Student: What is the target?

Tutor: It is a bacterial carrier domain-containing protein, or possibly one domain of it. Its site is a largely hydrophobic patch of helices and loops, bordered by charged residues.

Student: Here is the target sequence: MTDTNYRQDIRSFLENFIGEEDFADEDDIFELGLVSSLMAMQLVLYVEKTLAIRVESEDLDLDNFRSIARMDTFMRARSVSANG

And here is the starting minibinder: NNGSEIVKRKKEDLLRGMSSLRRKLRSIISKSSNPDLIQFASGQLAELDKQYPKAASIEPKAENEEEVDSYAKKMKFAGGLLDREIKALEAS

Modelled complex:
């Protein structure tokens, strides 16, 4: 049984941010040009707000935010601390 | 007292860095002959203008040091991505 996943939530956030675009959960949104540079702060802030956490320097890595799938993996790994 | 002064200085440094970045982006927009770089810099300037009031609104109190530090780290991360993209566009 899968735990909570964030894919639909992330997609809704991205669509409010960058508009409705046709891309898969695995697609690299930076490579596609949908998100770039300072816009990356919006992704990090979204994650921090959603999980009530801080993303530390070692986790501020483009690879964590390149796609819905990667963001979901990152967020699920960070949300597990409350459930042993 | 000392904790609040430390946070005030950190916040001032953060805002100073953001202002410096704003000036760099405006310089690109006004001086470049590369329309792709101008368009990119214009979009980044718009995003920076969304971020600046958020950073400025953080109260410079000891209890907010972590928030200021976190914001500065995120700005450093995003700024690095920005510098890399500017260089790529200048080279193309």
């Amino acid at each position: 049984m899968t735990d909570t996943n964030y894919r639909q939530d992330i997609r809704s956030f991205l669509e409010n941010f960058i508009g409705e675009e046709d891309f898969a959960d695995e697609d690299d949104i930076f490579e596609l040009g949908l998100v770039s540079s300072l816009m990356a702060m919006q992704l990090v802030l979204y994650v921090e707000k959603t999980l009530a956490i801080r993303v530390e320097s070692e986790d501020l890595d483009l690879d964590n935010f390149r796609s819905i799938a990667r963001m979901d993996t990152f967020m699920r790994a960070r949300s597990v601390s409350a459930n042993g | 007292n000392n904790g609040s002064e430390i946070v005030k200085r950190k916040k001032e440094d953060l805002l100073r860095g953001m202002s410096s970045l704003r000036r760099k982006l405006r310089s690109i927009i006004s001086k470049s002959s590369n329309p792709d770089l101008i368009q990119f810099a214009s979009g980044q300037l718009a995003e920076l203008d969304k971020q600046y009031p958020k950073a400025a609104s953080i109260e410079p109190k000891a209890e907010n040091e972590e928030e200021v530090d976190s914001y500065a780290k995120k700005m450093k991360f995003a700024g690095g991505l920005l510098d890399r993209e500017i260089k790529a566009l200048e080279a193309s």

How should I read the results?

Tutor: All structures and binding effects here are computational predictions, still to be tested by experiment. Each design mutates the best binder so far, the incumbent, and is compared with it. The binder faces the target mainly with its second and third helices.

Student: What does Y71M+M75F do?

Tutor: It underperforms the starting design badly in silico. The binder's Tyr71 and Met75, in helix 3, both rest against target Met41. The variant has no reliable docked position, so contacts cannot explain the loss.

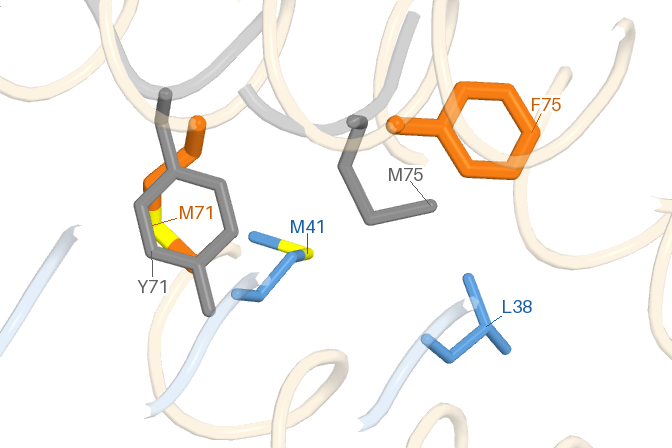
Y71M+M75F overlaid on the earlier pose near target Leu38 and Met41, with old side chains gray, new ones orange and target residues blue. These views use one predicted model apiece and draw its polar contacts as dashes; the text goes by what most predictions agree on, which may be fewer bonds.

Student: And F40Y+K74T?

Tutor: It scores far below the incumbent, with no dependable pose. Binder Phe40, in helix 2, touches target Ser37. Binder Lys74, in helix 3, lays its chain across target Met41, Val44 and Leu45 and forms a salt bridge with Glu48. Threonine lacks both that reach and that charge.

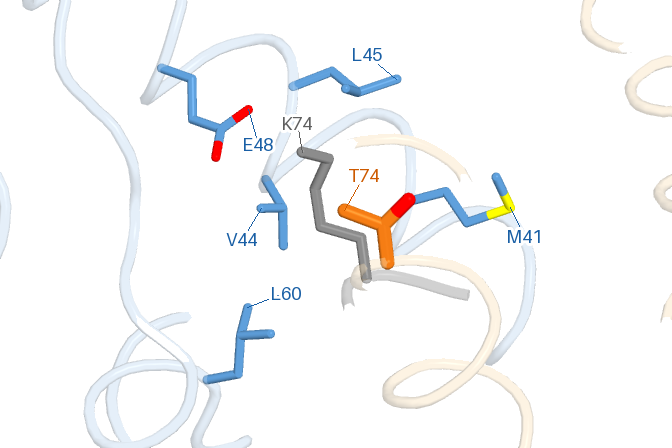
K74T beside target Met41, Val44, Leu45 and Glu48.

Student: What about L48I+E66I+K74T?

Tutor: This is expected to reduce affinity sharply, and its placement is uncertain. Binder Leu48 ordinarily meets target Leu38, and binder Glu66 lies against target Arg54. Isoleucine alters the shape of the first and removes the charge of the second.

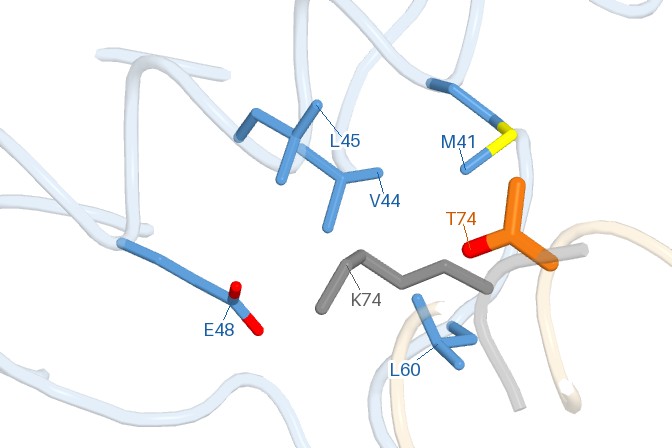
K74T overlaid on the earlier pose near target Met41, Leu45 and Glu48.

Student: How does E67Y+K74T fare?

Tutor: It scores far below the incumbent and finds no clear pose. Binder Glu67 only grazes target Arg54, so suspicion falls on the recurring K74T, though that mutation never appears alone.

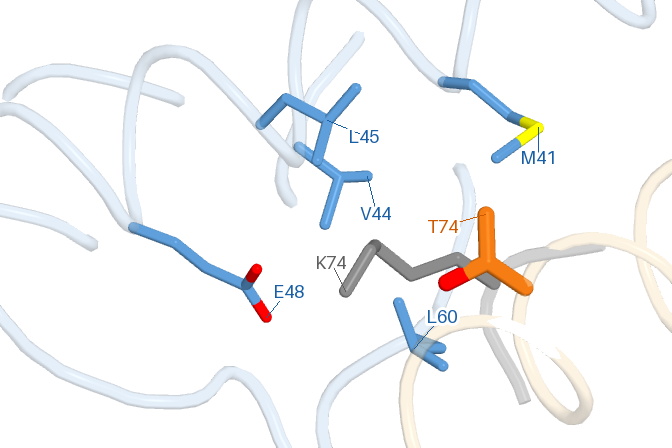
K74T on the earlier pose, facing target Val44, Leu45 and Glu48.

Student: What happens with K74Y+L82I?

Tutor: A large drop in affinity is expected, and the docking is unreliable. Tyrosine offers bulk but no positive charge for target Glu48. Isoleucine adds branching near the backbone where binder Leu82 meets target Ser37 and Leu38. Either could matter.

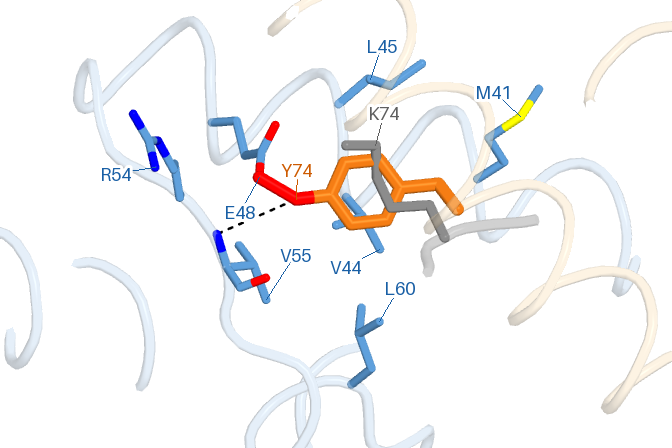
K74Y with target Met41, Leu45, Glu48 and Arg54.

Student: And E66D+M75I+L82W?

Tutor: It underperforms heavily in silico, without a settled pose. It shortens the binder's acid beside target Arg54 and reshapes its contact with Met41. Tryptophan may also crowd target Ser37 and Leu38, but that is only an inference.

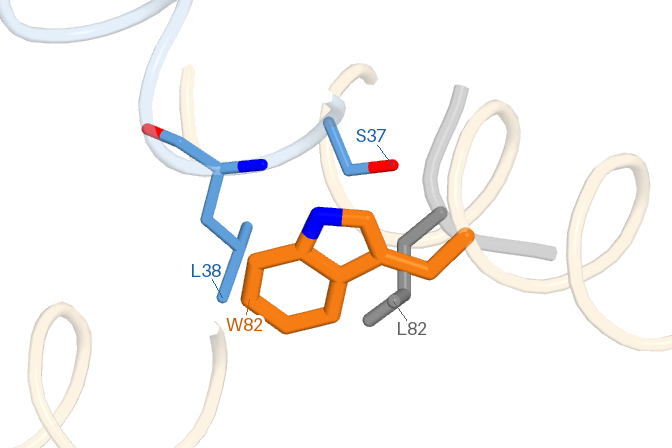
L82W overlaid on the earlier pose beside target Ser37 and Leu38.

Student: What does F40A+K74E give?

Tutor: It scores far below the incumbent, and no pose is convincing. Alanine removes the binder's ring beside target Ser37, while glutamate would put a negative charge near target Glu48, plausibly repelling it.

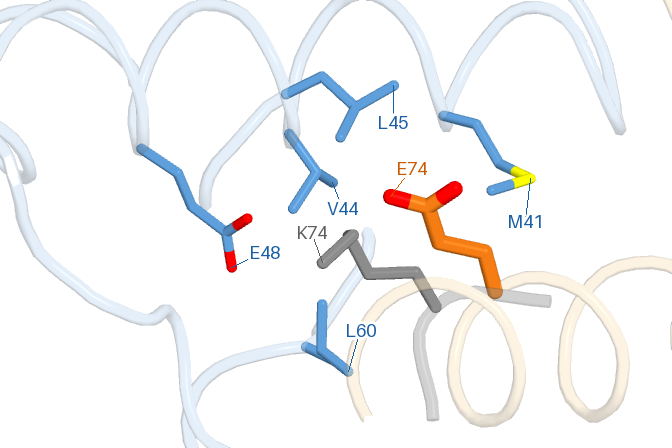
K74E on the earlier pose near target Met41, Leu45 and Glu48.

Student: How about L48F+K74L+L82M?

Tutor: It is expected to reduce affinity greatly, with no trustworthy placement. Leucine could suit the target's hydrophobic patch but cannot pair with Glu48, and two binder leucines touching target Leu38 change too. The starting design remains the incumbent.

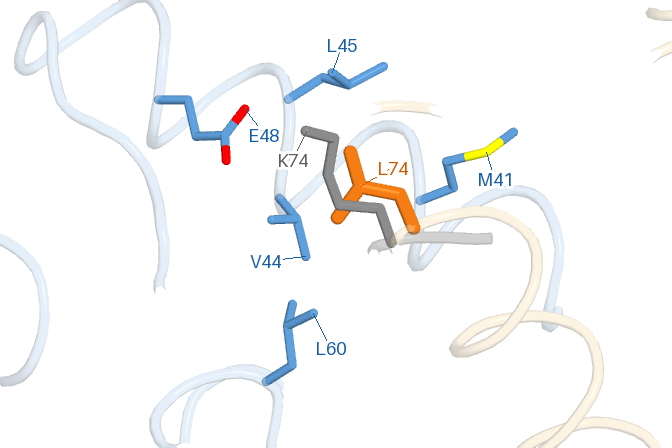
K74L beside target Met41, Val44, Leu45 and Glu48.

Student: And K73R+K74R?

Tutor: It outperforms the start in silico and becomes the incumbent. Binder Arg74 still covers target Met41, Val44 and Leu45, but the salt bridge to Glu48 passes to binder Arg73, replacing Lys73's bridge to target Glu56. Arg73 also leans on target Arg54 despite their like charges. Dividing the packing and charge pairing between two side chains may help.

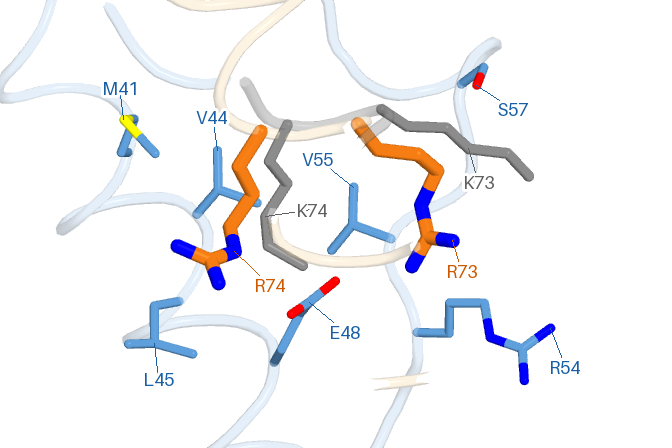
K73R+K74R with target Met41, Val44, Leu45, Glu48 and Arg54.

Student: What does S70A+R74A do?

Tutor: It scores below the incumbent. Binder Ala70 cannot make serine's hydrogen bond to target Glu48, although Ala74 still touches the same three hydrophobic residues. Elsewhere, the binder gains contacts with target Phe30, Leu45 and Leu60, while its Leu82 leaves Leu38. The lost hydrogen bond or the smaller, uncharged side chain could be responsible.

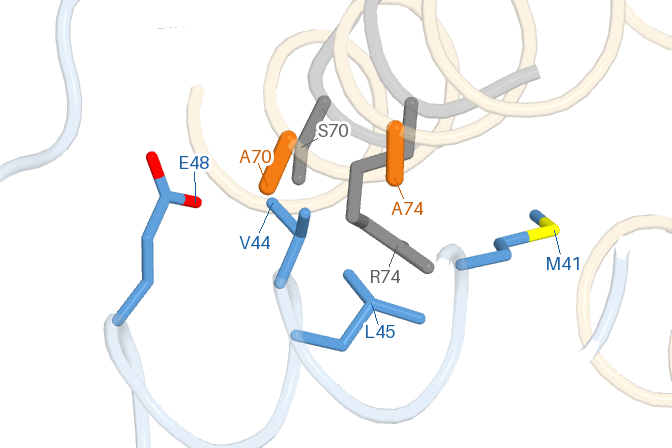
S70A+R74A near target Met41, Val44, Leu45 and Glu48.

Student: What about F77S?

Tutor: Affinity is expected to fall steeply, and the pose becomes uncertain. Binder Phe77, in helix 3, nestles among target Val44, Leu60, Asp61, Leu62 and Phe65. Small, polar serine probably leaves that mostly hydrophobic pocket empty, and this time only one mutation is involved.

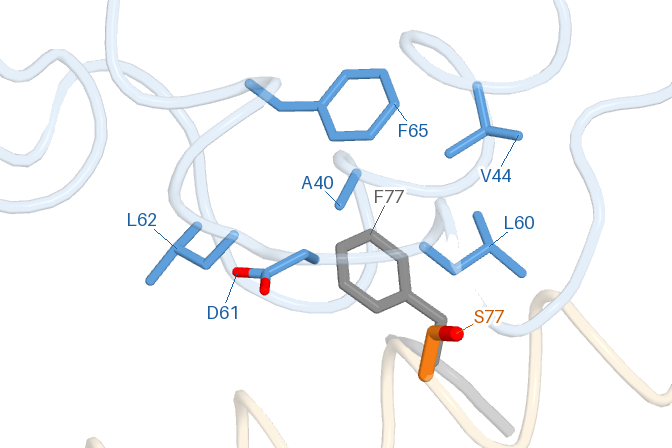
F77S overlaid on the earlier pose among target Val44, Leu60, Leu62 and Phe65.

Student: And E47Y+E66D?

Tutor: It scores about level with the incumbent, which stays. Like glutamate, binder Tyr47 touches target Leu38 and Met39 and hydrogen bonds to Gln42, while binder Asp66 keeps the salt bridge to target Arg54. Binder Gln51 loses contact with target Met41, but the preserved polar pairings may explain the tie.

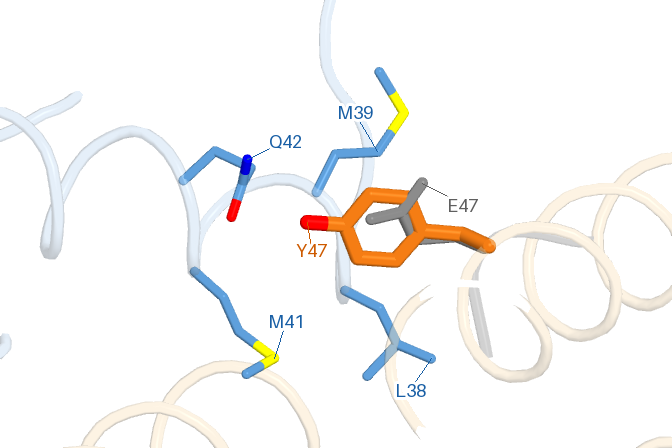
E47Y beside target Leu38, Met39 and Gln42.

Student: How does K54I+R74Y fare?

Tutor: It underperforms by a wide margin in silico. Binder position 54 has no lasting target contact either way. Binder Tyr74 keeps the hydrophobic contacts and hydrogen bonds to target Glu48, while binder Ser70 loses its own bond to that residue. The contacts hardly explain so large a drop, though the lost positive charges may matter.

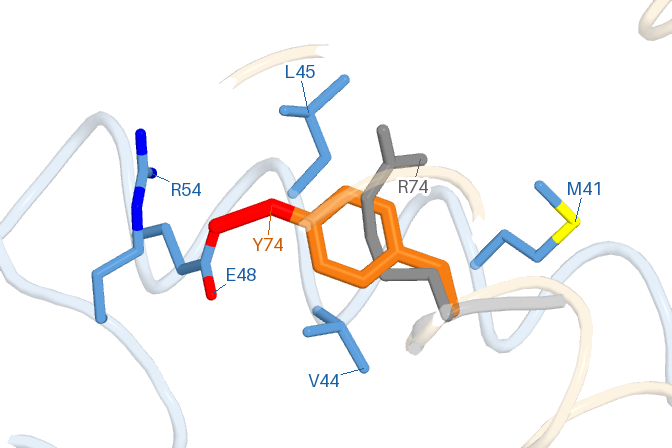
R74Y with target Met41, Val44, Leu45 and Glu48.

Student: What of Q44Y+R74M+E85R?

Tutor: It scores far below the incumbent and has no reliable pose. Binder Gln44, in helix 2, hydrogen bonds to target Ser36 and the Leu38 backbone, where tyrosine may fit poorly. Methionine removes the charge at binder position 74, and E85R reverses one that only brushes target Ser37.

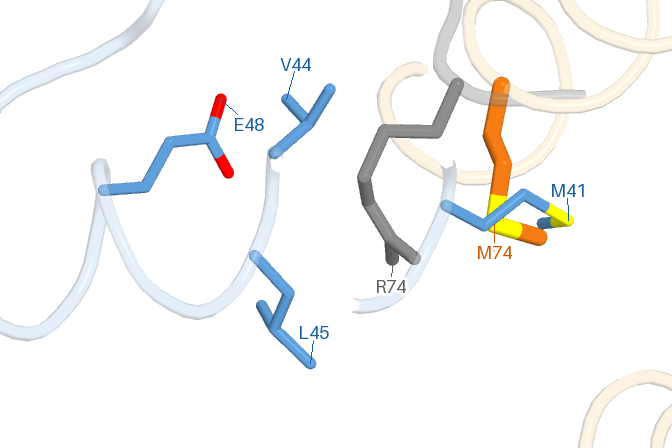
R74M overlaid on the earlier pose near target Met41, Val44 and Leu45.

Student: And Q44N+S57A+Y71M?

Tutor: It is expected to enhance affinity, so all three mutations carry forward. Binder Asn44 gives up target Ser36 and hydrogen bonds to the backbone of both Ser37 and Leu38; the shorter amide may fit better there. Binder Met71 still touches target Met41, and Ala57 makes no steady target contact. Binder Phe77 gains target Ala40, while Ala78 loses Met41 and Leu81 loses Ser37. No mutation can take sole credit.

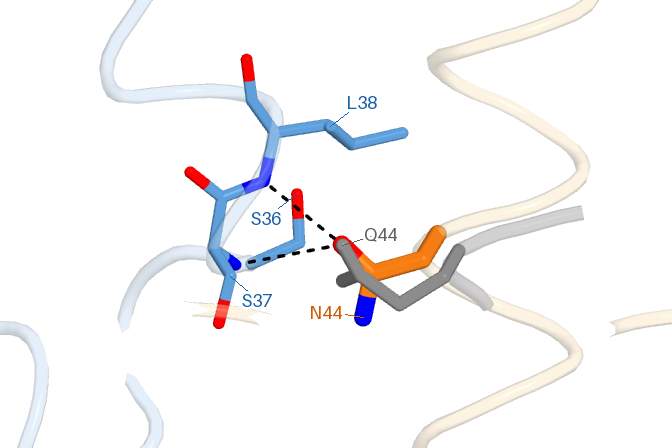
Q44N beside target Ser36, Ser37 and Leu38.

Student: What does M75F do here?

Tutor: It scores above the incumbent and replaces it. Binder Phe75 covers target Leu38 and Met41 as methionine did, perhaps more snugly, while binder Met71 slips away from Met41. Y71M+M75F fared badly in the starting design, so the pair's effect evidently depends on the rest of the binder.

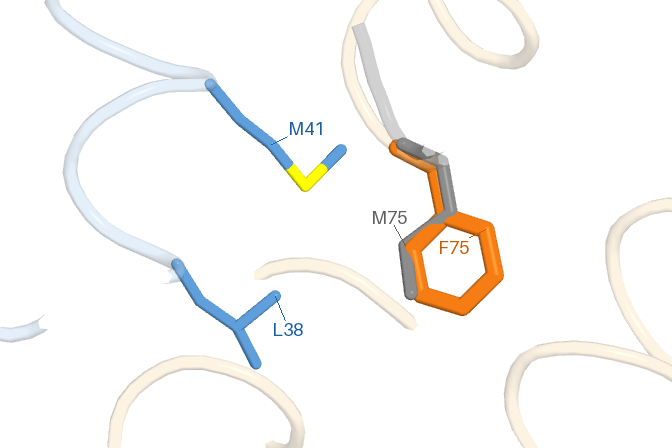
M75F against target Leu38 and Met41.

Student: How about Q51G?

Tutor: It underperforms in silico. Glycine removes the helix 2 side chain resting on target Met41. Two binder hydrogen bonds also vanish, from Glu47 to target Gln42 and from Arg74 to the target's Met41 backbone. Glycine's flexibility may loosen the helix as well.

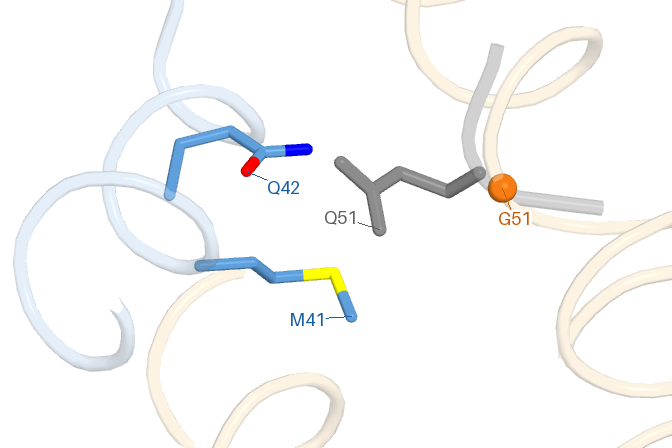
Q51G near target Met41 and Gln42.

Student: And Q39E+G43I+K87A?

Tutor: Affinity is expected to stay about the same, so the incumbent is kept. Binder positions 39 and 87 make no steady target contact, and Ile43, like glycine, only skims target Ser36. Binder Asn44 gains a hydrogen bond to that serine, without apparent benefit.

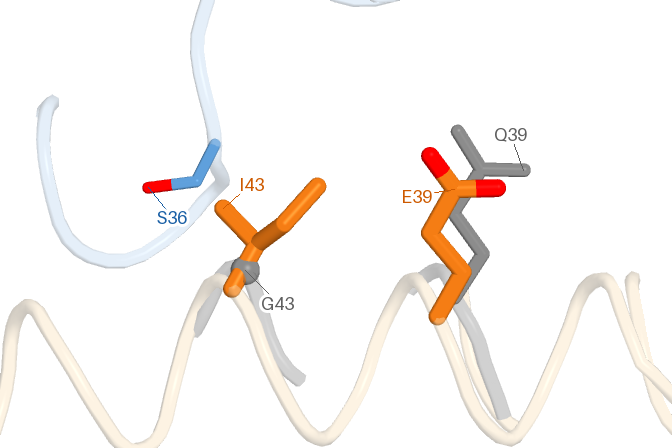
Q39E+G43I with target Ser36.

Student: What does M71D+A78I give?

Tutor: It scores far below the incumbent, with no credible pose. Aspartate brings a charge near hydrophobic target Met41, and isoleucine may be too bulky where binder Ala78 meets target Leu38. The two effects cannot be separated.

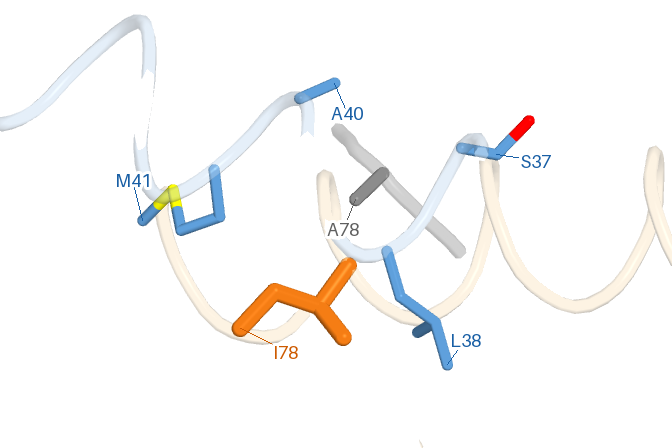
A78I overlaid on the earlier pose near target Ser37, Leu38, Ala40 and Met41.

Student: Which design is best overall?

Tutor: The one carrying Q44N+S57A+Y71M+K73R+K74R+M75F. It far outperforms the start in silico, and its interface is predicted with confidence. Its sequence is: NNGSEIVKRKKEDLLRGMSSLRRKLRSIISKSSNPDLIQFASGNLAELDKQYPKAAAIEPKAENEEEVDSMARRFKFAGGLLDREIKALEAS

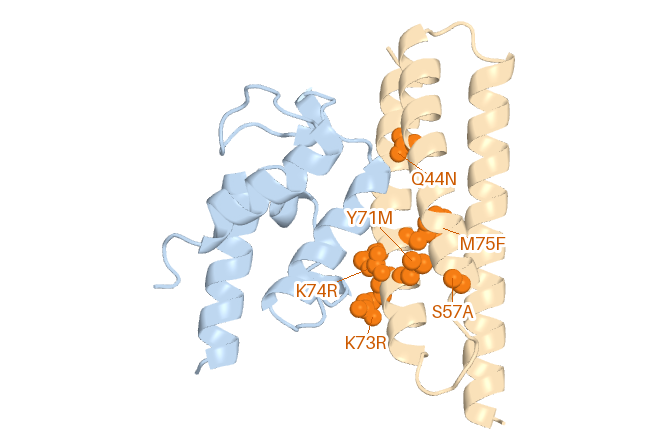
The whole final complex, with the target pale blue, the binder pale orange and side chains that differ from the start as orange spheres.

Student: So what does this target want from a binder?

Tutor: The predictions favor hydrophobic coverage edged with polar partners. Binder Phe77 fills the pocket around target Val44, Leu60, Leu62 and Phe65, supported by Leu81. Binder Phe75 spans target Leu38 and Met41, while Leu21, Leu48, Ala78 and Leu82 surround Leu38 and Gln51 rests on Met41.

At the edges, they favor a small amide at binder position 44 for the target backbone, a hydrogen-bonding side chain at 47 for target Gln42, and an acid at 66 for target Arg54. Binder Ser70 and Arg73 engage target Glu48, and position 74 suits a long, positive side chain across target Met41, Val44 and Leu45.

They argue against serine at binder position 77 and glycine at 51. Removing the positive charge at 74 or adding bulk at 78 or 82 also looks risky, though those changes always come with other mutations.